# Mutating a minibinder against a hemerythrin HHE cation-binding protein

The target is a hemerythrin HHE cation-binding protein from Cyanobacteriota.

Target sequence: MTDTTNIATKLADLQLFQNVLIESEQTLIKETSDDTIRERLEKILNQDRENLSDIQKAVAKLGTNADARSVSQAHAEKVKEMMSGSELTLFDKFFEFELLKHQQTMSGLVLHKAAQSLDDDLQDAMEPLNKVNFENRAHQEILKGVLYFAGTRELAGVEPDMGLWASVEQGIAALKGAVGSATSSS

Starting binder sequence: SNILAKVIKEKKMNSYKAFDLVIFAFDNVFKSLWDSDDFSFFSKVSSKEINKLIKKAVKEFLKR

Folding the sequences together gives this model.
Amino acid sequence: MTDTTNIATKLADLQLFQNVLIESEQTLIKETSDDTIRERLEKILNQDRENLSDIQKAVAKLGTNADARSVSQAHAEKVKEMMSGSELTLFDKFFEFELLKHQQTMSGLVLHKAAQSLDDDLQDAMEPLNKVNFENRAHQEILKGVLYFAGTRELAGVEPDMGLWASVEQGIAALKGAVGSATSSS
Amino acid sequence: SNILAKVIKEKKMNSYKAFDLVIFAFDNVFKSLWDSDDFSFFSKVSSKEINKLIKKAVKEFLKR
Repeated sequence: MTDTTNIATKLADLQLFQNVLIESEQTLIKETSDDTIRERLEKILNQDRENLSDIQKAVAKLGTNADARSVSQAHAEKVKEMMSGSELTLFDKFFEFELLKHQQTMSGLVLHKAAQSLDDDLQDAMEPLNKVNFENRAHQEILKGVLYFAGTRELAGVEPDMGLWASVEQGIAALKGAVGSATSSS
Repeated sequence: SNILAKVIKEKKMNSYKAFDLVIFAFDNVFKSLWDSDDFSFFSKVSSKEINKLIKKAVKEFLKR
């Protein structure tokens, strides 16, 4: 019998931080005055709400009950305080948010790799994370763009090349279509 | 037309291996895009360039 407690705990942490991501995105959207950045954050927010649902499916399918670790809960509260406070500039908040998205992406990918060592039923339970992990990976590239865009303005005082958005988004679309069309019937 | 979808189907990859291929391709494509001296030309993004990078990533993944 496979002991899934460690996986269940990691999933609970993932769900905890998924909620922190969503709350942080709402804050950043309210604070951001740049329409091109806000547009991308709104898309990310919508996708992260869907990702929360997919994480909850994995939790339910796994069947093992676990709480998020106390250290993770403390970290989540610290992030919420930083995002809601006035000590960080908006640019600093974009950095903190990208760090949290990176953590979320790596956590999901670690779970994906661990699941490959499980029996078929447990792999099936974890399969909903594939979409979550792809979306998080795509979000990292969008957020790299946000940081370059905001950073160029903040640090150098110049406007970045707007082609950045089209390039990143076309790359994501080309790769995303592959996941979707892999299940198409002939 | 879709390079990755065709490979996934032809190799009869399960969802986990298909995901691994997609992420491998994703990482290779974006590394090349961000590292490129020609990054500024992406105001006229070429699907031919992206497909070329995807084909290279597929070849490398299948060697593993």

All structures and binding outcomes described here are computational predictions, not measurements.

## Design 1: Lys44→Val

Were the binder to take on Lys44→Val, the predicted result would be no change in binding. Lys44, in a binder loop, has no steady partner, whereas valine rests against target Ala166. Nearby, binder Phe39 leaves target Leu164, and binder Phe42 loses its backbone hydrogen bond to target Ser167. Gain and loss may cancel. The starting design remains the running best.

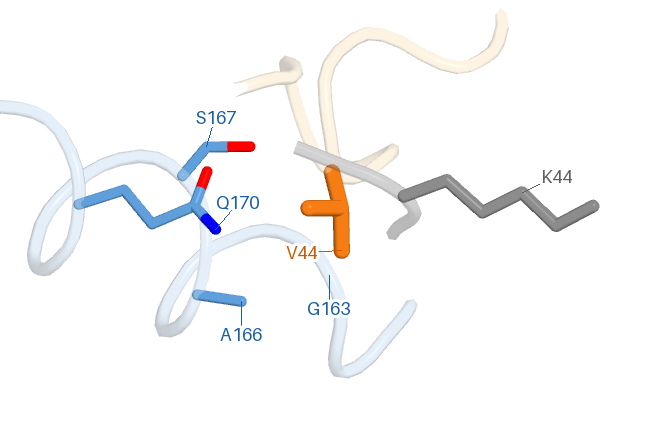
Lys44→Val, with the old side chain gray, the new one orange, and target Gly163, Ala166, Ser167 and Gln170 blue. Dashes in these pictures mark polar contacts in a single prediction; the text follows the consensus of the predictions, so the two can differ.

## Design 2: Asn2→Leu + Phe26→Ala

Incorporating Asn2→Leu + Phe26→Ala is not expected to alter affinity. Binder loop position 2 lets go of target Ala178. On binder helix 2, Phe26 covers target Phe134, Arg137, Ala138, Glu141, Ile172 and Leu175, of which alanine reaches only Leu175. Binder Ser1 and Ser15 gain contacts, but these hardly explain why losing the ring is tolerated. Neither mutation is kept.

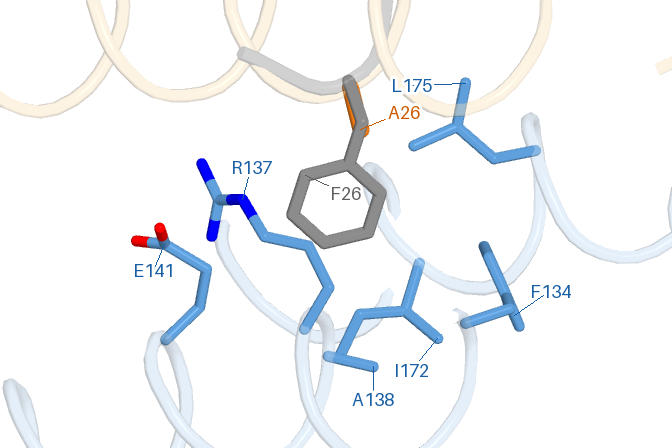
Phe26→Ala beside target Phe134, Arg137, Ala138, Glu141, Ile172 and Leu175.

## Design 3: Leu33→Ile + Ser43→Arg

With Leu33→Ile + Ser43→Arg, the modelled binder appears to bind the target more tightly. On helix 2, Leu33 has no lasting contact, while isoleucine grazes target Ser167 and Gly171. In the binder loop, Ser43 only brushes the target, while Arg43 makes a backbone hydrogen bond to target Ser167, a bond that binder Phe42 gives up.

Binder Phe41, Phe42 and Lys44 gain contacts with target Tyr148, Asp161 and Ala166, respectively, although binder Asp20 loses its salt bridge to target Lys113. The loop may be better seated, but neither mutation can be credited alone. Both enter the running best.

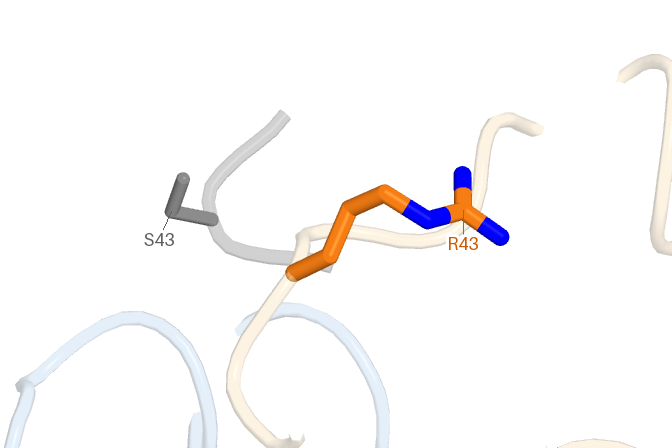
Ser43→Arg, with the old binder laid onto the new pose and no target residue near enough to draw.

## Design 4: Phe41→Ile

For this binder, Phe41→Ile is predicted to be binding-neutral. The loop phenylalanine lies against target Tyr148 and Leu164, and isoleucine holds on to neither. This suggests that the ring's contacts contribute little here. The running best keeps Phe41.

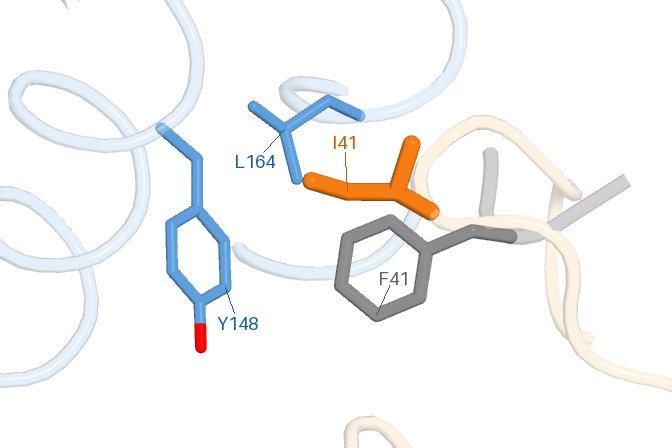
Phe41→Ile beside target Tyr148 and Leu164.

## Design 5: Val22→Trp

The Val22→Trp variant shows essentially unchanged computed binding. Val22, on helix 2, touches target Phe134 and Ala178. Tryptophan spreads over target Phe134, Arg137 and Leu175 and donates a hydrogen bond to the backbone of the last. However, binder Ile23 and Phe26 lose target Phe134, so the large indole may gain its contacts at its neighbours' expense. Val22 stays.

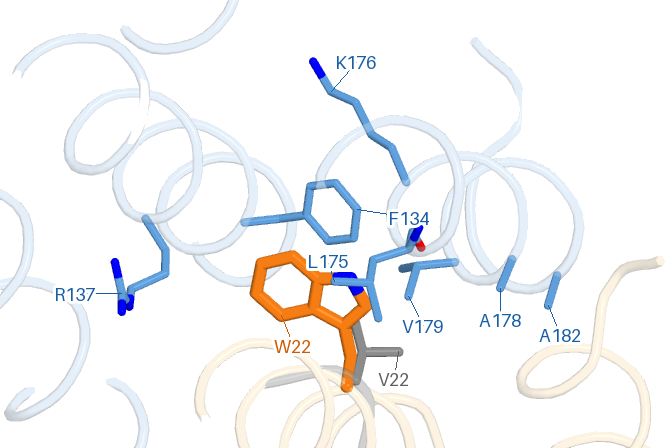
Val22→Trp among target residues including Phe134, Arg137, Leu175 and Ala178.

## Design 6: Val22→Leu + Asp27→Pro

The predicted effect of Val22→Leu + Asp27→Pro is that binding gets far weaker. In the running best, Val22 meets target Phe134 and Ala178, and binder Asp27 forms a salt bridge with target Arg137. The variant cannot be placed reliably on the target. Proline is the likelier cause, since it removes the charge and interrupts backbone hydrogen bonding within helix 2, but it is not tested alone. Both mutations are dropped.

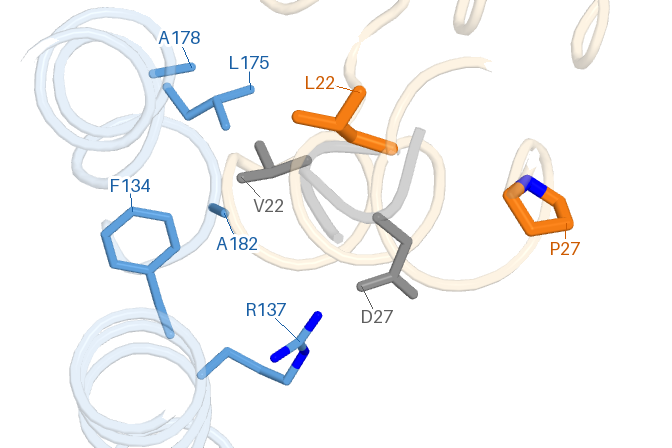
Val22→Leu + Asp27→Pro laid onto the earlier pose, near target Phe134, Arg137, Leu175 and Ala178.

## Design 7: Ala25→Ile

Were the binder to take on Ala25→Ile, the expected result would be a loss of binding. Ala25, on helix 2, only skims target Leu175, and isoleucine makes fuller contact. Among other shifts, binder Ile23 loses target Phe134 and binder Trp34 loses target Tyr148. The added bulk may disturb how the helix sits. Ala25 is retained.

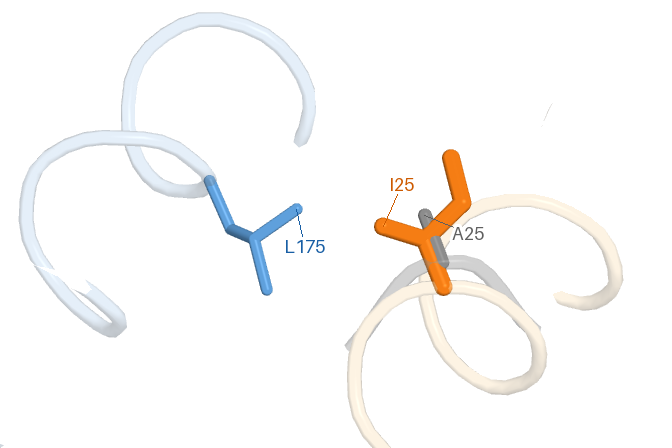
Ala25→Ile beside target Leu175.

## Design 8: Tyr16→Trp + Val22→Ala

Incorporating Tyr16→Trp + Val22→Ala is predicted to reduce affinity. Tyr16, early in helix 2, nestles among target His112, Ala115, Gln116, Gln123 and Glu127, hydrogen bonding to the backbones of Gln123 and Glu127. Tryptophan loses those bonds and the Glu127 contact. Binder Ala22 keeps target Phe134 but no longer reaches Ala178. Either an oversized ring or a shortened side chain could be responsible, and neither is carried forward.

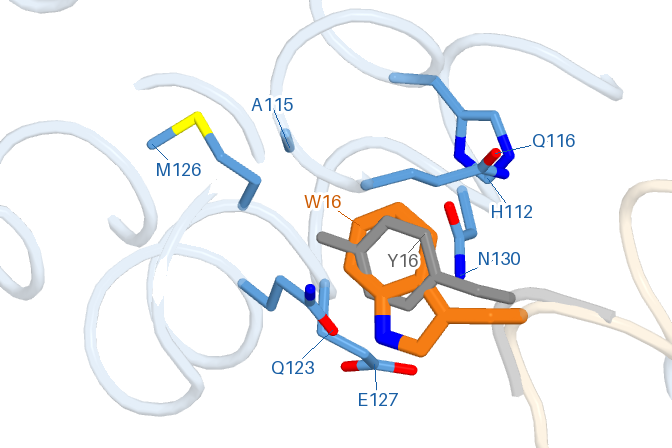
Tyr16→Trp among target residues including His112, Ala115, Gln116, Gln123 and Glu127.

## Design 9: Tyr16→Arg + Ala18→Glu

With Tyr16→Arg + Ala18→Glu, the modelled binder appears to bind far less tightly, and no dependable bound arrangement emerges. Both mutations put charges on helix 2 where uncharged side chains meet the target: Tyr16 near target His112, and Ala18 against target Ala182. The cost of burying charge is a plausible cause at either position. The running best stands.

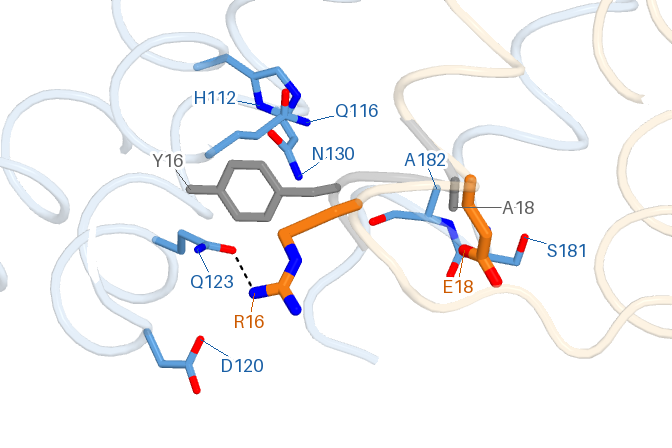
Tyr16→Arg + Ala18→Glu near target residues including His112, Gln116, Gln123, Ser181 and Ala182.

## Design 10: Leu4→Val + Phe26→Asp

For this binder, Leu4→Val + Phe26→Asp is computed to hinder binding severely. Leu4, on helix 1, ordinarily touches target Ala178, while binder Phe26 spans target Phe134, Arg137, Ala138, Glu141 and Leu175. The variant's position is too uncertain to assign contacts.

Because design 2 tolerates alanine at position 26, losing the ring seems an insufficient explanation. A carboxylate beside target Glu141 and nonpolar side chains is probably unfavorable, though binder Val4 may contribute. Both mutations are discarded.

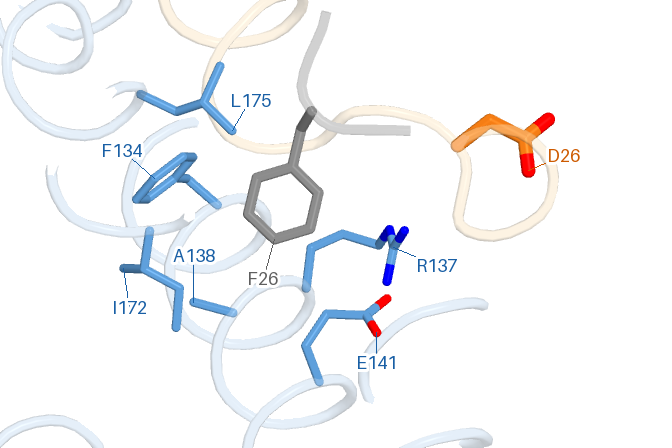
Phe26→Asp laid onto the earlier pose, near target Phe134, Arg137, Glu141 and Leu175.

## Design 11: Tyr16→Phe

The Tyr16→Phe variant shows better predicted binding. Removing the hydroxyl sacrifices the hydrogen bonds to the target backbone, yet the ring keeps target His112, Ala115, Gln116, Gln123 and Glu127 and adds Met126. Elsewhere, binder Lys44 trades target Ala166 for a salt bridge with Asp161.

A buried hydroxyl must shed water, and its hydrogen bonds may not repay that cost here, whereas a plain ring suits the nonpolar methionine. Phe16 joins the running best.

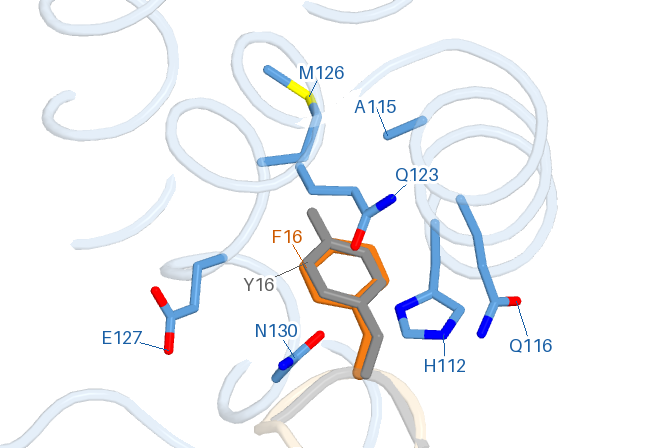
Tyr16→Phe among target residues including His112, Gln116, Gln123, Met126 and Glu127.

## Design 12: Phe30→Leu

The expected effect of Phe30→Leu is that binding gets weaker. Phe30, on helix 2, lies across target Glu141, Val168, Gly171 and Ile172. Leucine keeps all but Ile172, and the binder loop shifts, with Phe41 leaving target Tyr148. The smaller side chain probably fills this largely nonpolar patch less completely. Phe30 stays.

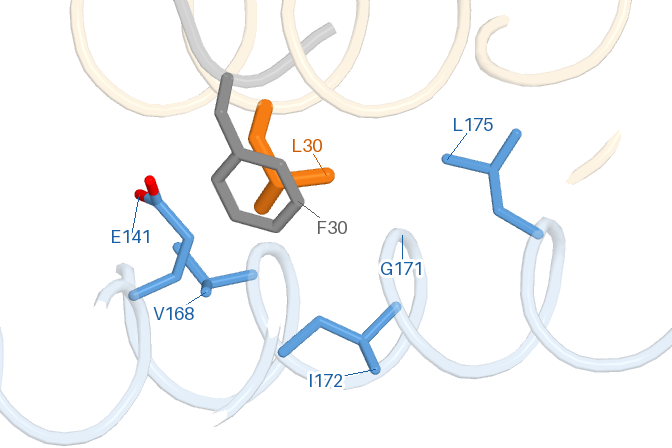
Phe30→Leu beside target Glu141, Val168, Gly171, Ile172 and Leu175.

## Design 13: Ala25→Leu

Were the binder to take on Ala25→Leu, the computed result would be a loss of binding. Like isoleucine, leucine turns a glancing contact with target Leu175 into a firm one. Other contacts appear, but binder Ser15 loses its hydrogen bond to target Glu127. Since both larger residues fare worse, size seems a likelier cause than branching pattern. The running best keeps alanine.

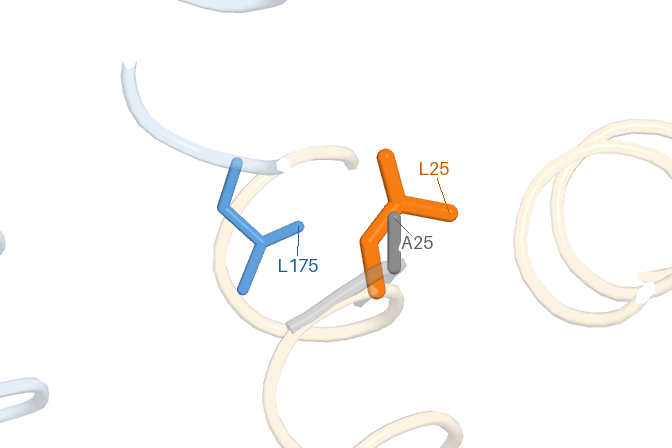
Ala25→Leu beside target Leu175.

## Design 14: Phe41→Leu

Incorporating Phe41→Leu is not predicted to alter affinity. Leucine takes over the ring's contact with target Tyr148. Together with design 4, this suggests that this binder loop position does not need an aromatic side chain. The mutation is not adopted.

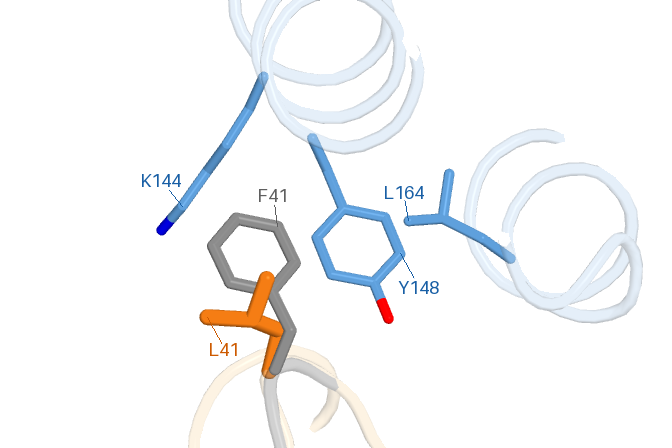
Phe41→Leu beside target Lys144, Tyr148 and Leu164.

## Design 15: Phe16→Leu

With Phe16→Leu, the modelled binder appears to bind much less tightly. Leucine still meets target His112, Gln116 and Gln123 but misses Ala115, Met126 and Glu127. Binder Ser15 and Ile23 also lose packing against target Glu127 and Phe134, respectively. Hydrophobicity alone seems insufficient: this site apparently needs the reach and flat face of a phenyl ring. Phe16 is retained.

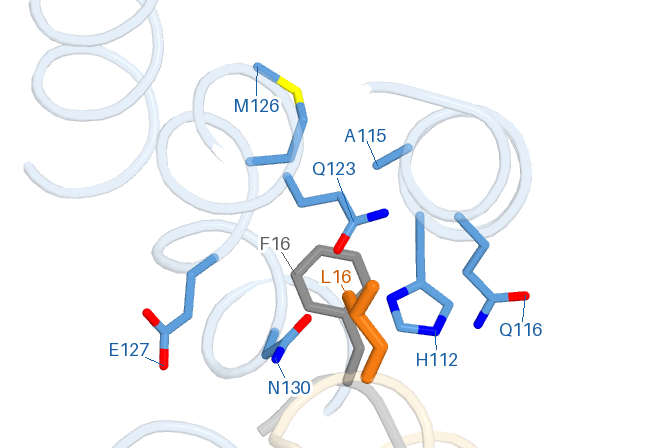
Phe16→Leu among target residues including His112, Ala115, Gln123, Met126 and Glu127.

## Design 16: Trp34→Asn

For this binder, Trp34→Asn is predicted to help binding. Trp34, late in helix 2, hydrogen bonds to target Glu141 and leans on Lys144, Leu164 and Val168. Asparagine, whose amide can both donate and accept, hydrogen bonds to target Glu141 and Lys144 alike.

It gives up the nonpolar partners, but binder Ile33 now reaches target Val168, and binder Phe41 and Phe42 gain target Thr152 and Lys144, respectively. Better polar pairing and more room for the loop may both contribute. Asn34 enters the running best.

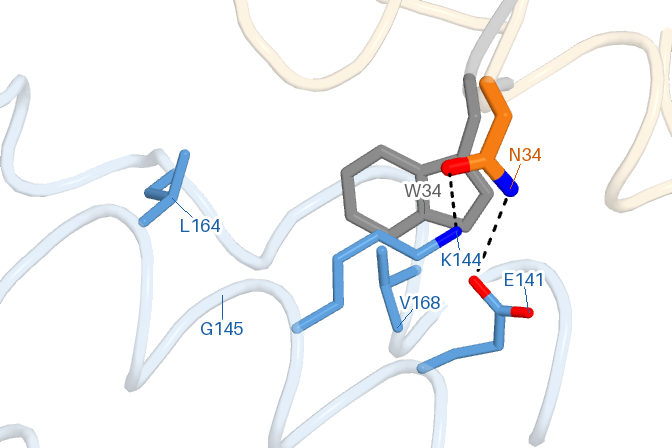
Trp34→Asn beside target Glu141, Lys144, Gly145, Leu164 and Val168.

## Design 17: Phe16→His + Phe19→Asn

The Phe16→His + Phe19→Asn variant shows far poorer computed binding. Of the target residues around binder Phe16, histidine retains only Gln123. A turn along helix 2, binder Phe19 covers target Leu109, His112, Asn130, Asn133 and Phe134, whereas asparagine keeps just His112 and Asn130. Its new hydrogen bond to target His112 apparently cannot replace so much packing, though each mutation's share is unknown. Neither is kept.

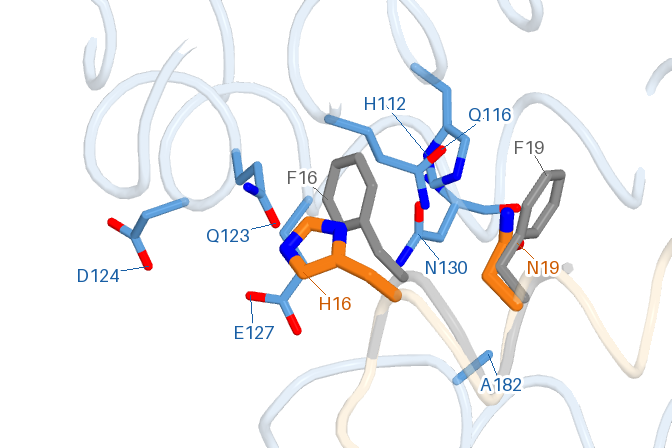
Phe16→His + Phe19→Asn near target residues including His112, Gln116, Gln123, Glu127 and Asn130.

## What the target wants from a binder

The best design overall is design 16, which carries Tyr16→Phe + Leu33→Ile + Trp34→Asn + Ser43→Arg. It is predicted to bind far better than the starting design, with a confidently modelled interface.

Final binder sequence: SNILAKVIKEKKMNSFKAFDLVIFAFDNVFKSINDSDDFSFFRKVSSKEINKLIKKAVKEFLKR

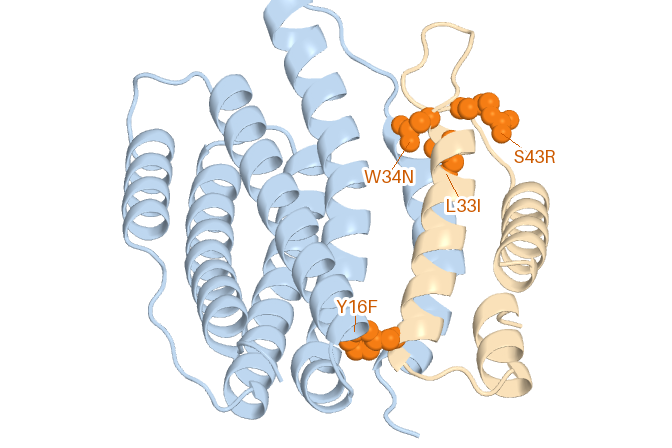
The final complex, with the target pale blue, the binder pale orange and the side chains that differ from the start as orange spheres.

The predictions favor an interface carried by binder helix 2, with phenylalanine at position 16 against target His112 and Met126, and at position 30 against target Val168 and Ile172. Leucine is a poorer substitute at both. They also favor a small residue at binder position 25 and a compact hydrogen-bonding one at position 34, facing target Glu141 and Lys144. Binder Ile33 and Arg43 are favored as a pair. Binder Phe19 and the salt bridge from binder Asp27 to target Arg137 look worth preserving, although the evidence comes only from double mutations.

Binder loop positions 41 and 44 are more forgiving, and position 22 accepts tryptophan. The predictions argue against bulk at position 25 and, less directly, against proline within helix 2, charge at positions 16, 18 or 26, and polar replacements for the rings at 16 and 19.